A tyrosine on an exposed β-strand lay at the centre of the binding site on bacterial large ribosomal subunit protein uL22. Around it, the sheet presented hydrophobic side chains bordered by arginines and glutamates, and a helix ran beside one edge.

Target sequence: MAARAIARFVRLGPRKVGRVLDLIRGKGILEAYQILKFTRRRATKAVENVLKSAVANTRTPGDEPNLYIAETYVGGGPVLKRMRPRAMGRAAIYKRKTCHIYIVVESRKVSARR

Starting nanobody (VHH) sequence: EVQLVESGGGLVQPGGSLRLSCAASGFTFSIHSMSWVRQAPGKGLEWIGRIHRSGVTIYNPSLESLVTISRDNSKNTLYLQMNSLRAEDTATYYCARAALNNRSYYPLGGLDVWGQGTTVTVSS

Predicted structure:
Amino acid sequence: MAARAIARFVRLGPRKVGRVLDLIRGKGILEAYQILKFTRRRATKAVENVLKSAVANTRTPGDEPNLYIAETYVGGGPVLKRMRPRAMGRAAIYKRKTCHIYIVVESRKVSARR
Amino acid sequence: EVQLVESGGGLVQPGGSLRLSCAASGFTFSIHSMSWVRQAPGKGLEWIGRIHRSGVTIYNPSLESLVTISRDNSKNTLYLQMNSLRAEDTATYYCARAALNNRSYYPLGGLDVWGQGTTVTVSS
């Protein structure tokens, strides 16, 4: 059993998300939740939400001890520009990166030889 | 020897459809995730999507409505169906194998075997 989730147009840079994904790639989902609980980064909540969605999409409640994170990816999204007023009548342009987050979860297979 | 061979490219009219195939040999196809990647003339590589060994697919959001990736493990073949083709879809299309120990979070990372590519031209 495998399932996926995606978050599109997340207002976070792909590198920041990728660093969080590196921490959990290949882990069982229960271990991954613990890692995310103690990782204090903005990207952590977004990754956790995508992970929870992927787990829900397996439609196997109670199978959590058998689920692991099979694949994770982050793709770059559009760069958003924001103007912010400043003192003395000046405006500054700030760039906001966006990304797409993909997580695939899979049941650990018991070796079934036939 | 490990090999991926794409086929099915050619000239197609705008609005048309095309199905590309990728024949795999020399390895156990059924245990690898596979990707499609394209490169338009003069441009960088663009990831199209990936299919997990289970058949679960992930797509580049900009292409998701236009493409469908499938696999037939019994025939060691990966497929890319493309619909509503436009001139900007003119590119060389590559299939690529994901390494079993893929450590990259980038969609183009961890692709350890590539085909030679098949060219698709969308022109009136």

All structures and binding outcomes described here were computed, and none was measured experimentally. Residues are numbered sequentially along each chain, not by an antibody scheme.

In the starting design, the binder's CDR2 lay across the sheet and met the central tyrosine, target Y73, with CDR1 and framework residues alongside. CDR3 reached the helix and formed a backbone hydrogen bond with target V74.

The I58L mutation in CDR2 was predicted to strengthen binding greatly. Isoleucine had packed against target Y73 and Y102; leucine kept both and also reached target R4, I6 and V104. The two side chains are equal in size, so the gain probably came from shape, with leucine branching farther from the backbone and covering more of this largely nonpolar patch. The mutant became the best design so far.

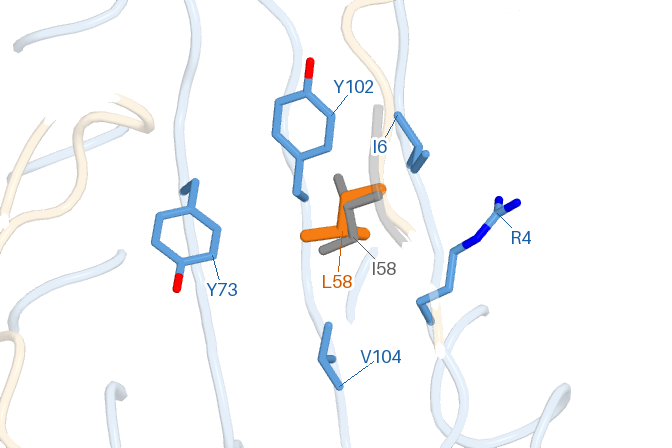
I58L beside target R4, I6, Y73, Y102 and V104, with the old side chain in gray, the new one in orange and target residues in blue. Here and below, any dashes link polar atoms that lie close in one sampled model; only those that persist from model to model count as bonds in the text.

A mutant combining A98G and Y106S in CDR3 ranked higher, and both mutations were carried forward. Binder position 98 made no steady target contact in either form, and position 106 only grazed target Y73 and V74 before and after. Binder Y105 lost its packing against target D22. These contacts did not explain the gain, and neither mutation could be credited alone.

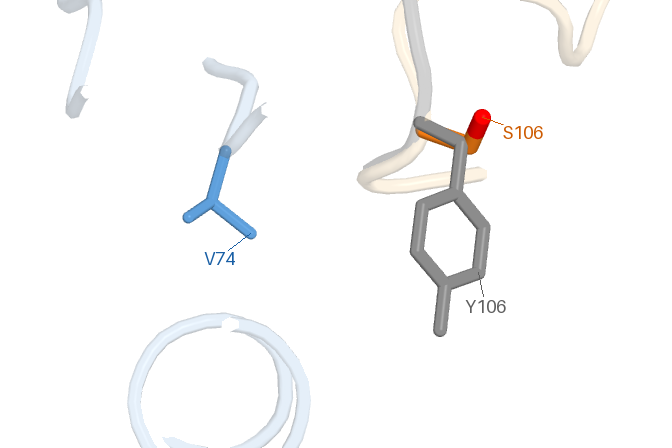
Y106S next to target V74.

V56E, in CDR2, was predicted to weaken binding severely. Valine had rested against target A2 and R4, whereas the mutant could not be placed reliably on the target. Despite the nearby arginine, this spot may suit a small nonpolar group better than a carboxylate, which is costly to remove from water.

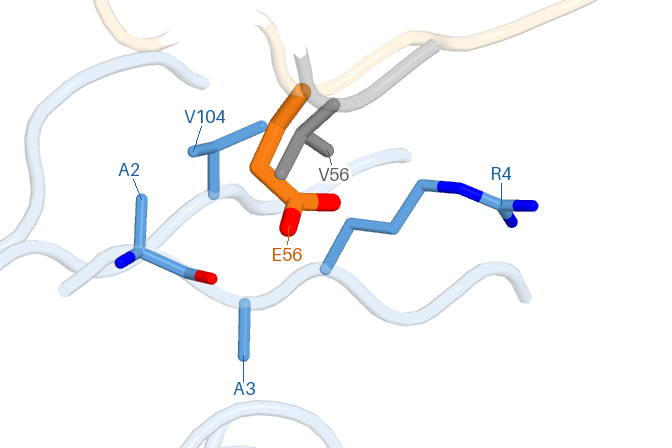
V56E with target A2, A3, R4 and V104.

Pairing L58W in CDR2 with Y105H in CDR3 gave a mutant that ranked far lower than the best design so far. No dependable complex emerged. Tryptophan may have been too bulky for the patch that leucine filled, and histidine may have packed less well than tyrosine against target G18 and V74, but the effects could not be separated.

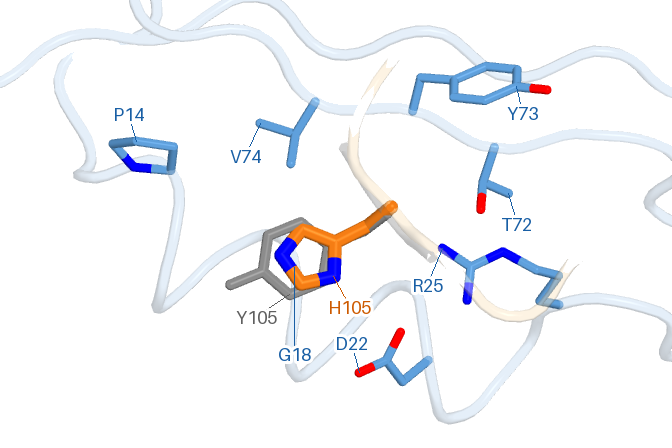
Y105H among target P14, G18, D22, R25 and V74.

With R50S in CDR2 and S104D in CDR3, the nanobody was predicted to bind much worse. Its position on the target became uncertain. Binder R50 had both packed against and hydrogen-bonded to target Y73, a role for which serine is probably too short. Binder S104 had only brushed target R25, T72 and Y73, although a new charge there may also have contributed.

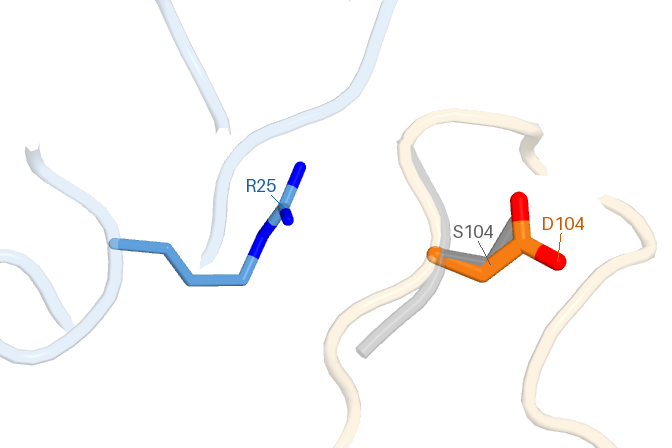
S104D near target R25.

The mutant carrying H52N in CDR2 and Y105W in CDR3 ranked far lower. Tryptophan retained the tyrosine's contacts and added packing against P14 and R15 of the target helix. Histidine had packed against target E71 and V104; asparagine gave up V104 and hydrogen-bonded to target E71 and E106. Meanwhile, binder S33 lost its hydrogen bond to E71, and binder R53 lost both its hydrogen bond to target Y68 and its salt bridge to E106. Disruption of this polar network plausibly outweighed the new contacts, though neither mutation was tested alone.

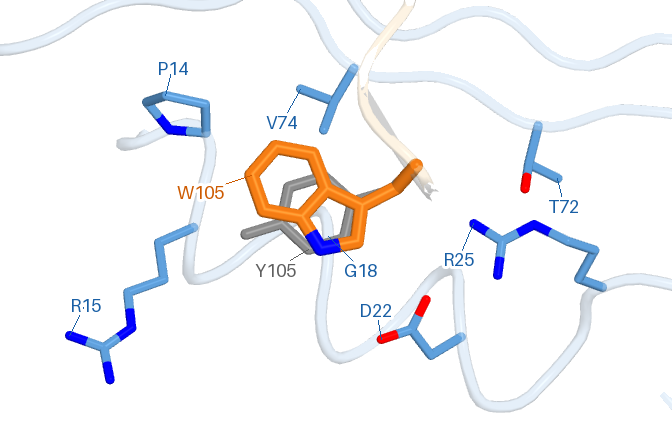
Y105W with target P14, R15, G18 and V74.

S33M in CDR1 and S54G in CDR2 were together predicted to weaken binding sharply. The mutant had no well-defined binding mode. Methionine could not replace the hydroxyl that had bonded to target E71, while glycine, at a position with only marginal contact to target A2, may have loosened the loop.

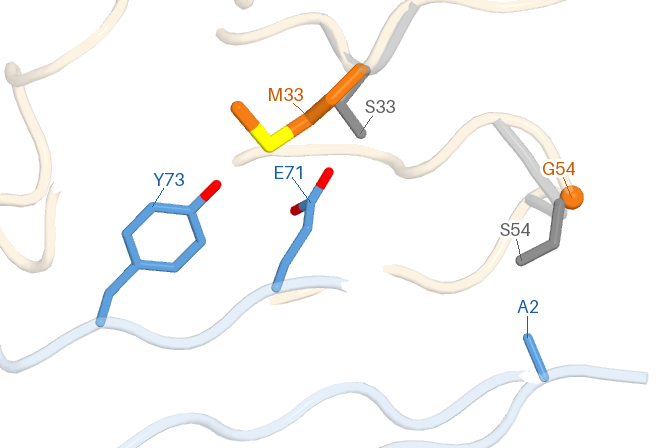
S33M and S54G, overlaid on the earlier design's pose, with target A2, E71 and Y73.

The CDR2 mutant L58Q was predicted to bind far worse. Its placement on the target was unreliable. Glutamine is close to leucine in size but would put a polar amide against target I6, Y73, Y102 and V104, suggesting that this patch needed nonpolar character as well as a matching shape.

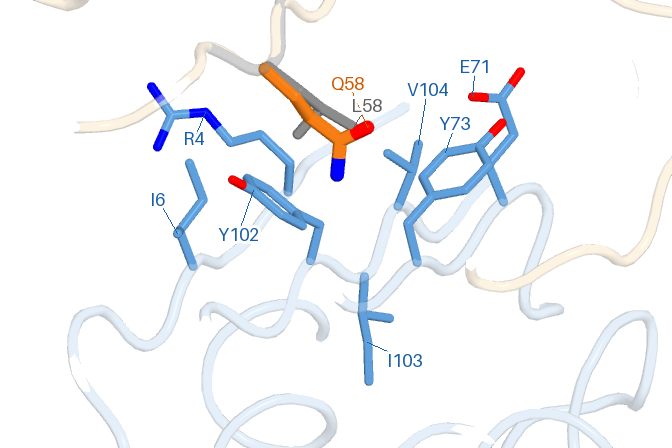
L58Q, overlaid on the earlier design's pose, with target R4, I6, Y73, Y102 and V104.

On its own, N102D in CDR3 ranked far below the best design so far. Both asparagine and aspartate made only glancing contact with target R25 and Y73, so the contacts offered no explanation. The added charge or a shift in loop preference may have been responsible.

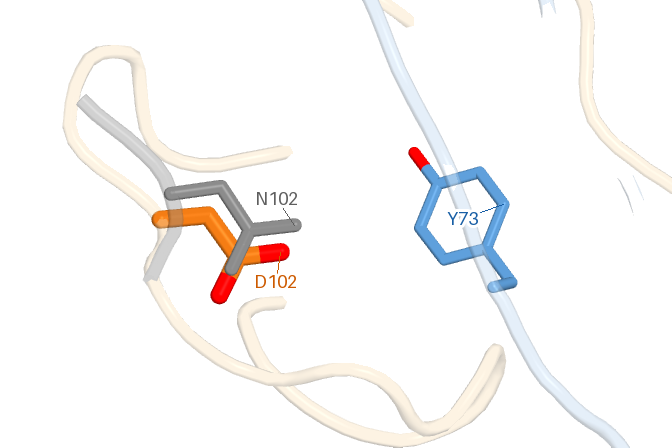
N102D beside target Y73.

Introducing N102P and Y105I into CDR3 was predicted to weaken binding greatly. Isoleucine preserved the packing against target G18 and V74 and the backbone hydrogen bond to V74, while proline merely skimmed target R25. Binder P107, however, lost its packing against V74. The rigid proline or the β-branched isoleucine may have altered how the loop sat.

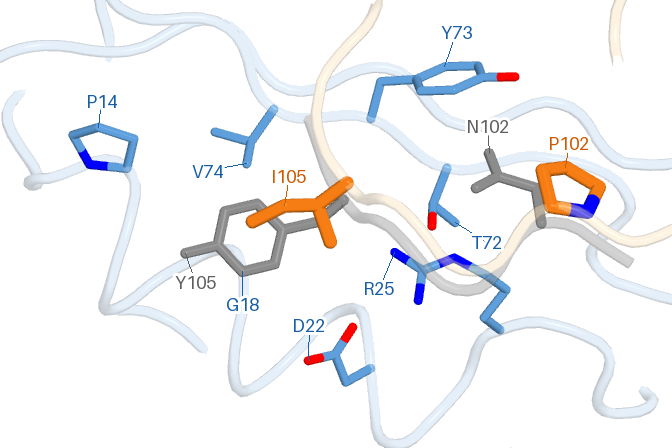
Y105I and N102P with target G18, R25, Y73 and V74.

L58I and S106Y, which restored starting residues in CDR2 and CDR3, together ranked far lower. Isoleucine no longer reached target I6 and V104, and the tyrosine remained at the fringe of target Y73 and V74. Binder Y105 regained target D22, but binder P107 lost Y73. The result agreed with the advantage of leucine seen in isolation, although S106Y may have shared in the loss.

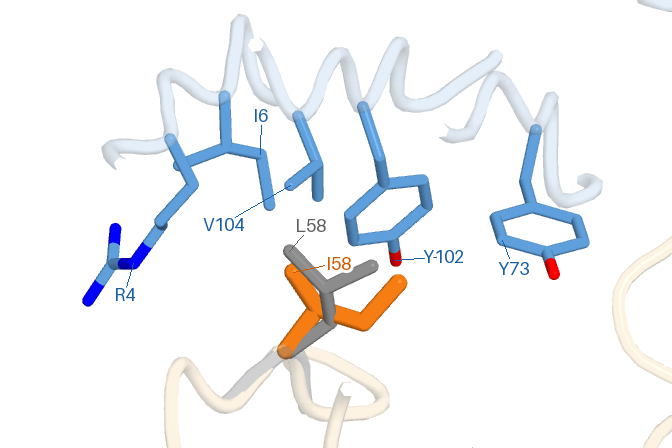
L58I against target R4, I6, Y73, Y102 and V104.

The P107N mutant, altered in CDR3, was predicted to bind worse. Proline had packed along target Y73, V74 and G75, and asparagine exchanged this for a backbone-to-backbone hydrogen bond with V74. The bond apparently did not compensate for the ring's nonpolar surface or its restraint of the loop.

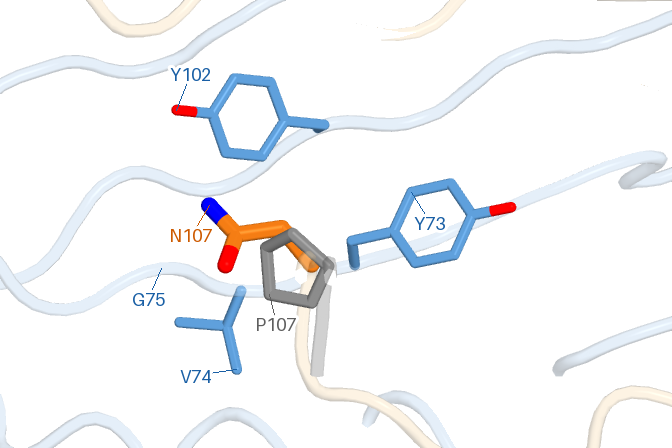
P107N with target Y73, V74, G75 and Y102.

Combining V56E in CDR2 with Y105M in CDR3 was predicted to weaken binding severely. No trustworthy pose was obtained. V56E had behaved this way alone, so the result said little about whether methionine could stand in for tyrosine against target G18 and V74.

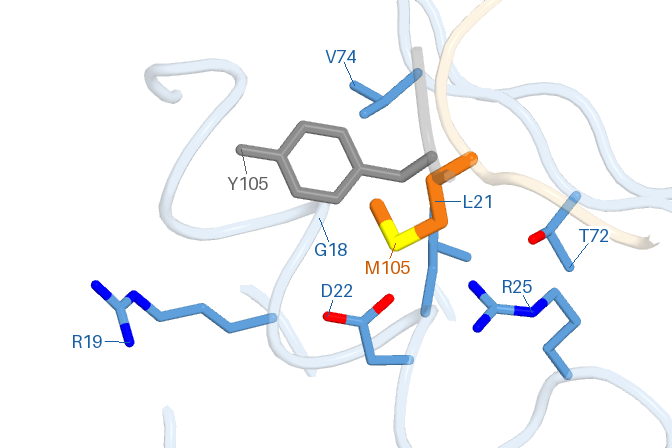
Y105M among target G18, R19, L21, D22 and V74.

A mutant with H52Y in CDR2 and P107Y in CDR3 ranked far lower. It could not be positioned with confidence. Histidine had fitted against target E71 and V104, and proline against the strand from target Y73 to G75, so a larger ring may have crowded either site.

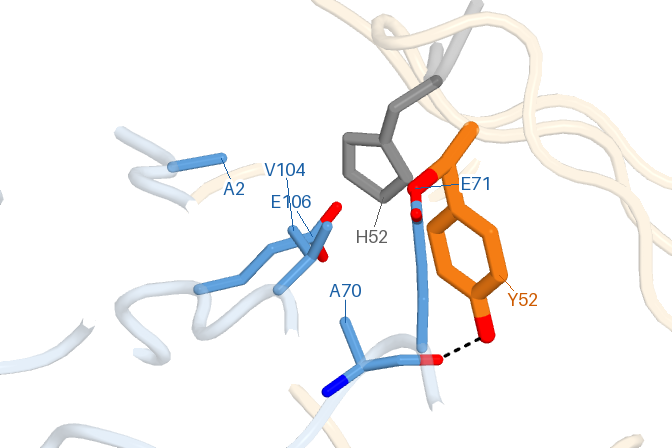
H52Y with target A2, A70, E71, V104 and E106.

With Y105N and S106Y in CDR3, the design was predicted to bind much worse. Asparagine kept the backbone bond to target V74, packed against L21, and hydrogen-bonded to D22, R25, T72 and the backbone of G18. Yet the former packing against G18 and V74 disappeared, binder P107 came away from target Y73 and V74, and binder Y106 made little contact. Polar bonds that compete with water may have been a poor trade for this packing, although S106Y could also have played a part.

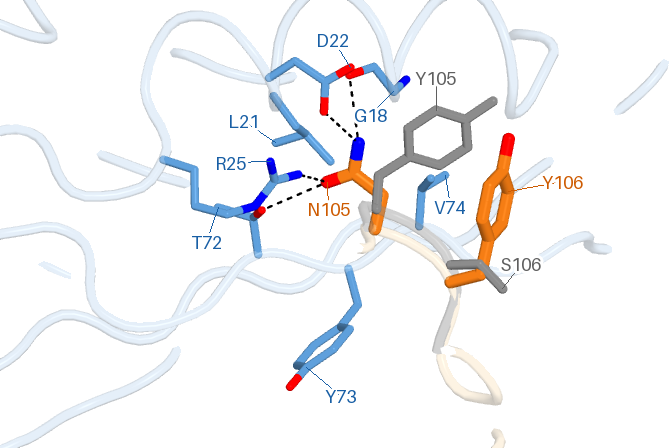
Y105N and S106Y with target G18, L21, D22, R25, T72, Y73 and V74.

The CDR2 mutations R50A and R53Y jointly ranked far lower than the best design so far. The complex was left without a reliable arrangement. Alanine could not reproduce the hydrogen bond from R50 to target Y73, and tyrosine lacked the charge for the salt bridge from R53 to target E106; either loss could have mattered.

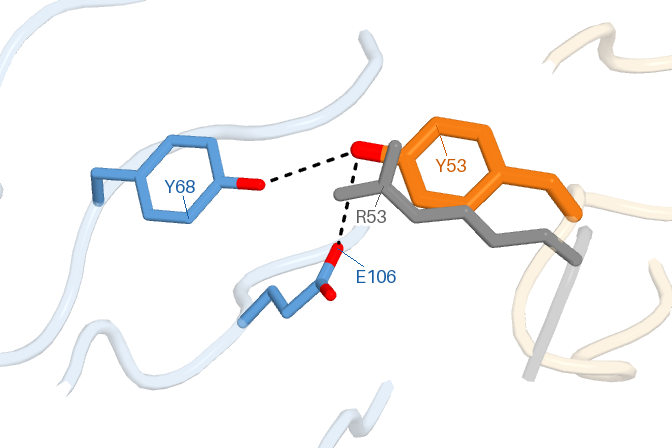
R53Y beside target Y68 and E106.

The best design overall carried I58L, A98G and Y106S. It had a confidently modelled interface and was predicted to bind far better than the starting nanobody.

Final sequence: EVQLVESGGGLVQPGGSLRLSCAASGFTFSIHSMSWVRQAPGKGLEWIGRIHRSGVTLYNPSLESLVTISRDNSKNTLYLQMNSLRAEDTATYYCARGALNNRSYSPLGGLDVWGQGTTVTVSS

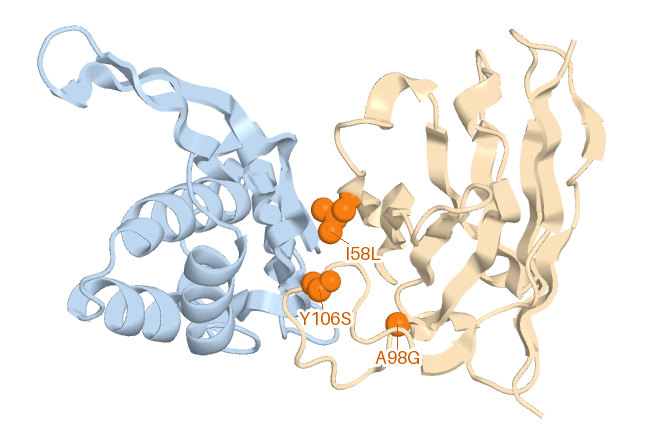
The final complex, with the target in pale blue, the binder in pale orange and the side chains that differ from the start as orange spheres.

The predictions favored a binder that covered the target sheet with closely fitted nonpolar side chains. The clearest case was binder position 58, where leucine outranked isoleucine and glutamine on the patch formed by target R4, I6, Y73, Y102 and V104. Single mutations also supported valine at binder position 56, proline at 107 and neutral asparagine at 102. Evidence from paired mutations, which was less direct, favored keeping binder R50 on target Y73, binder S33 and H52 on target E71, binder R53 on target Y68 and E106, and binder Y105 on target G18 and V74, along with small residues at binder positions 98 and 106. The predictions disfavored acidic side chains at 56 and 102, a polar one at 58 and, less certainly, added bulk at 33, 52, 58 and 107. Mutants that gained hydrogen bonds while giving up existing packing consistently ranked lower.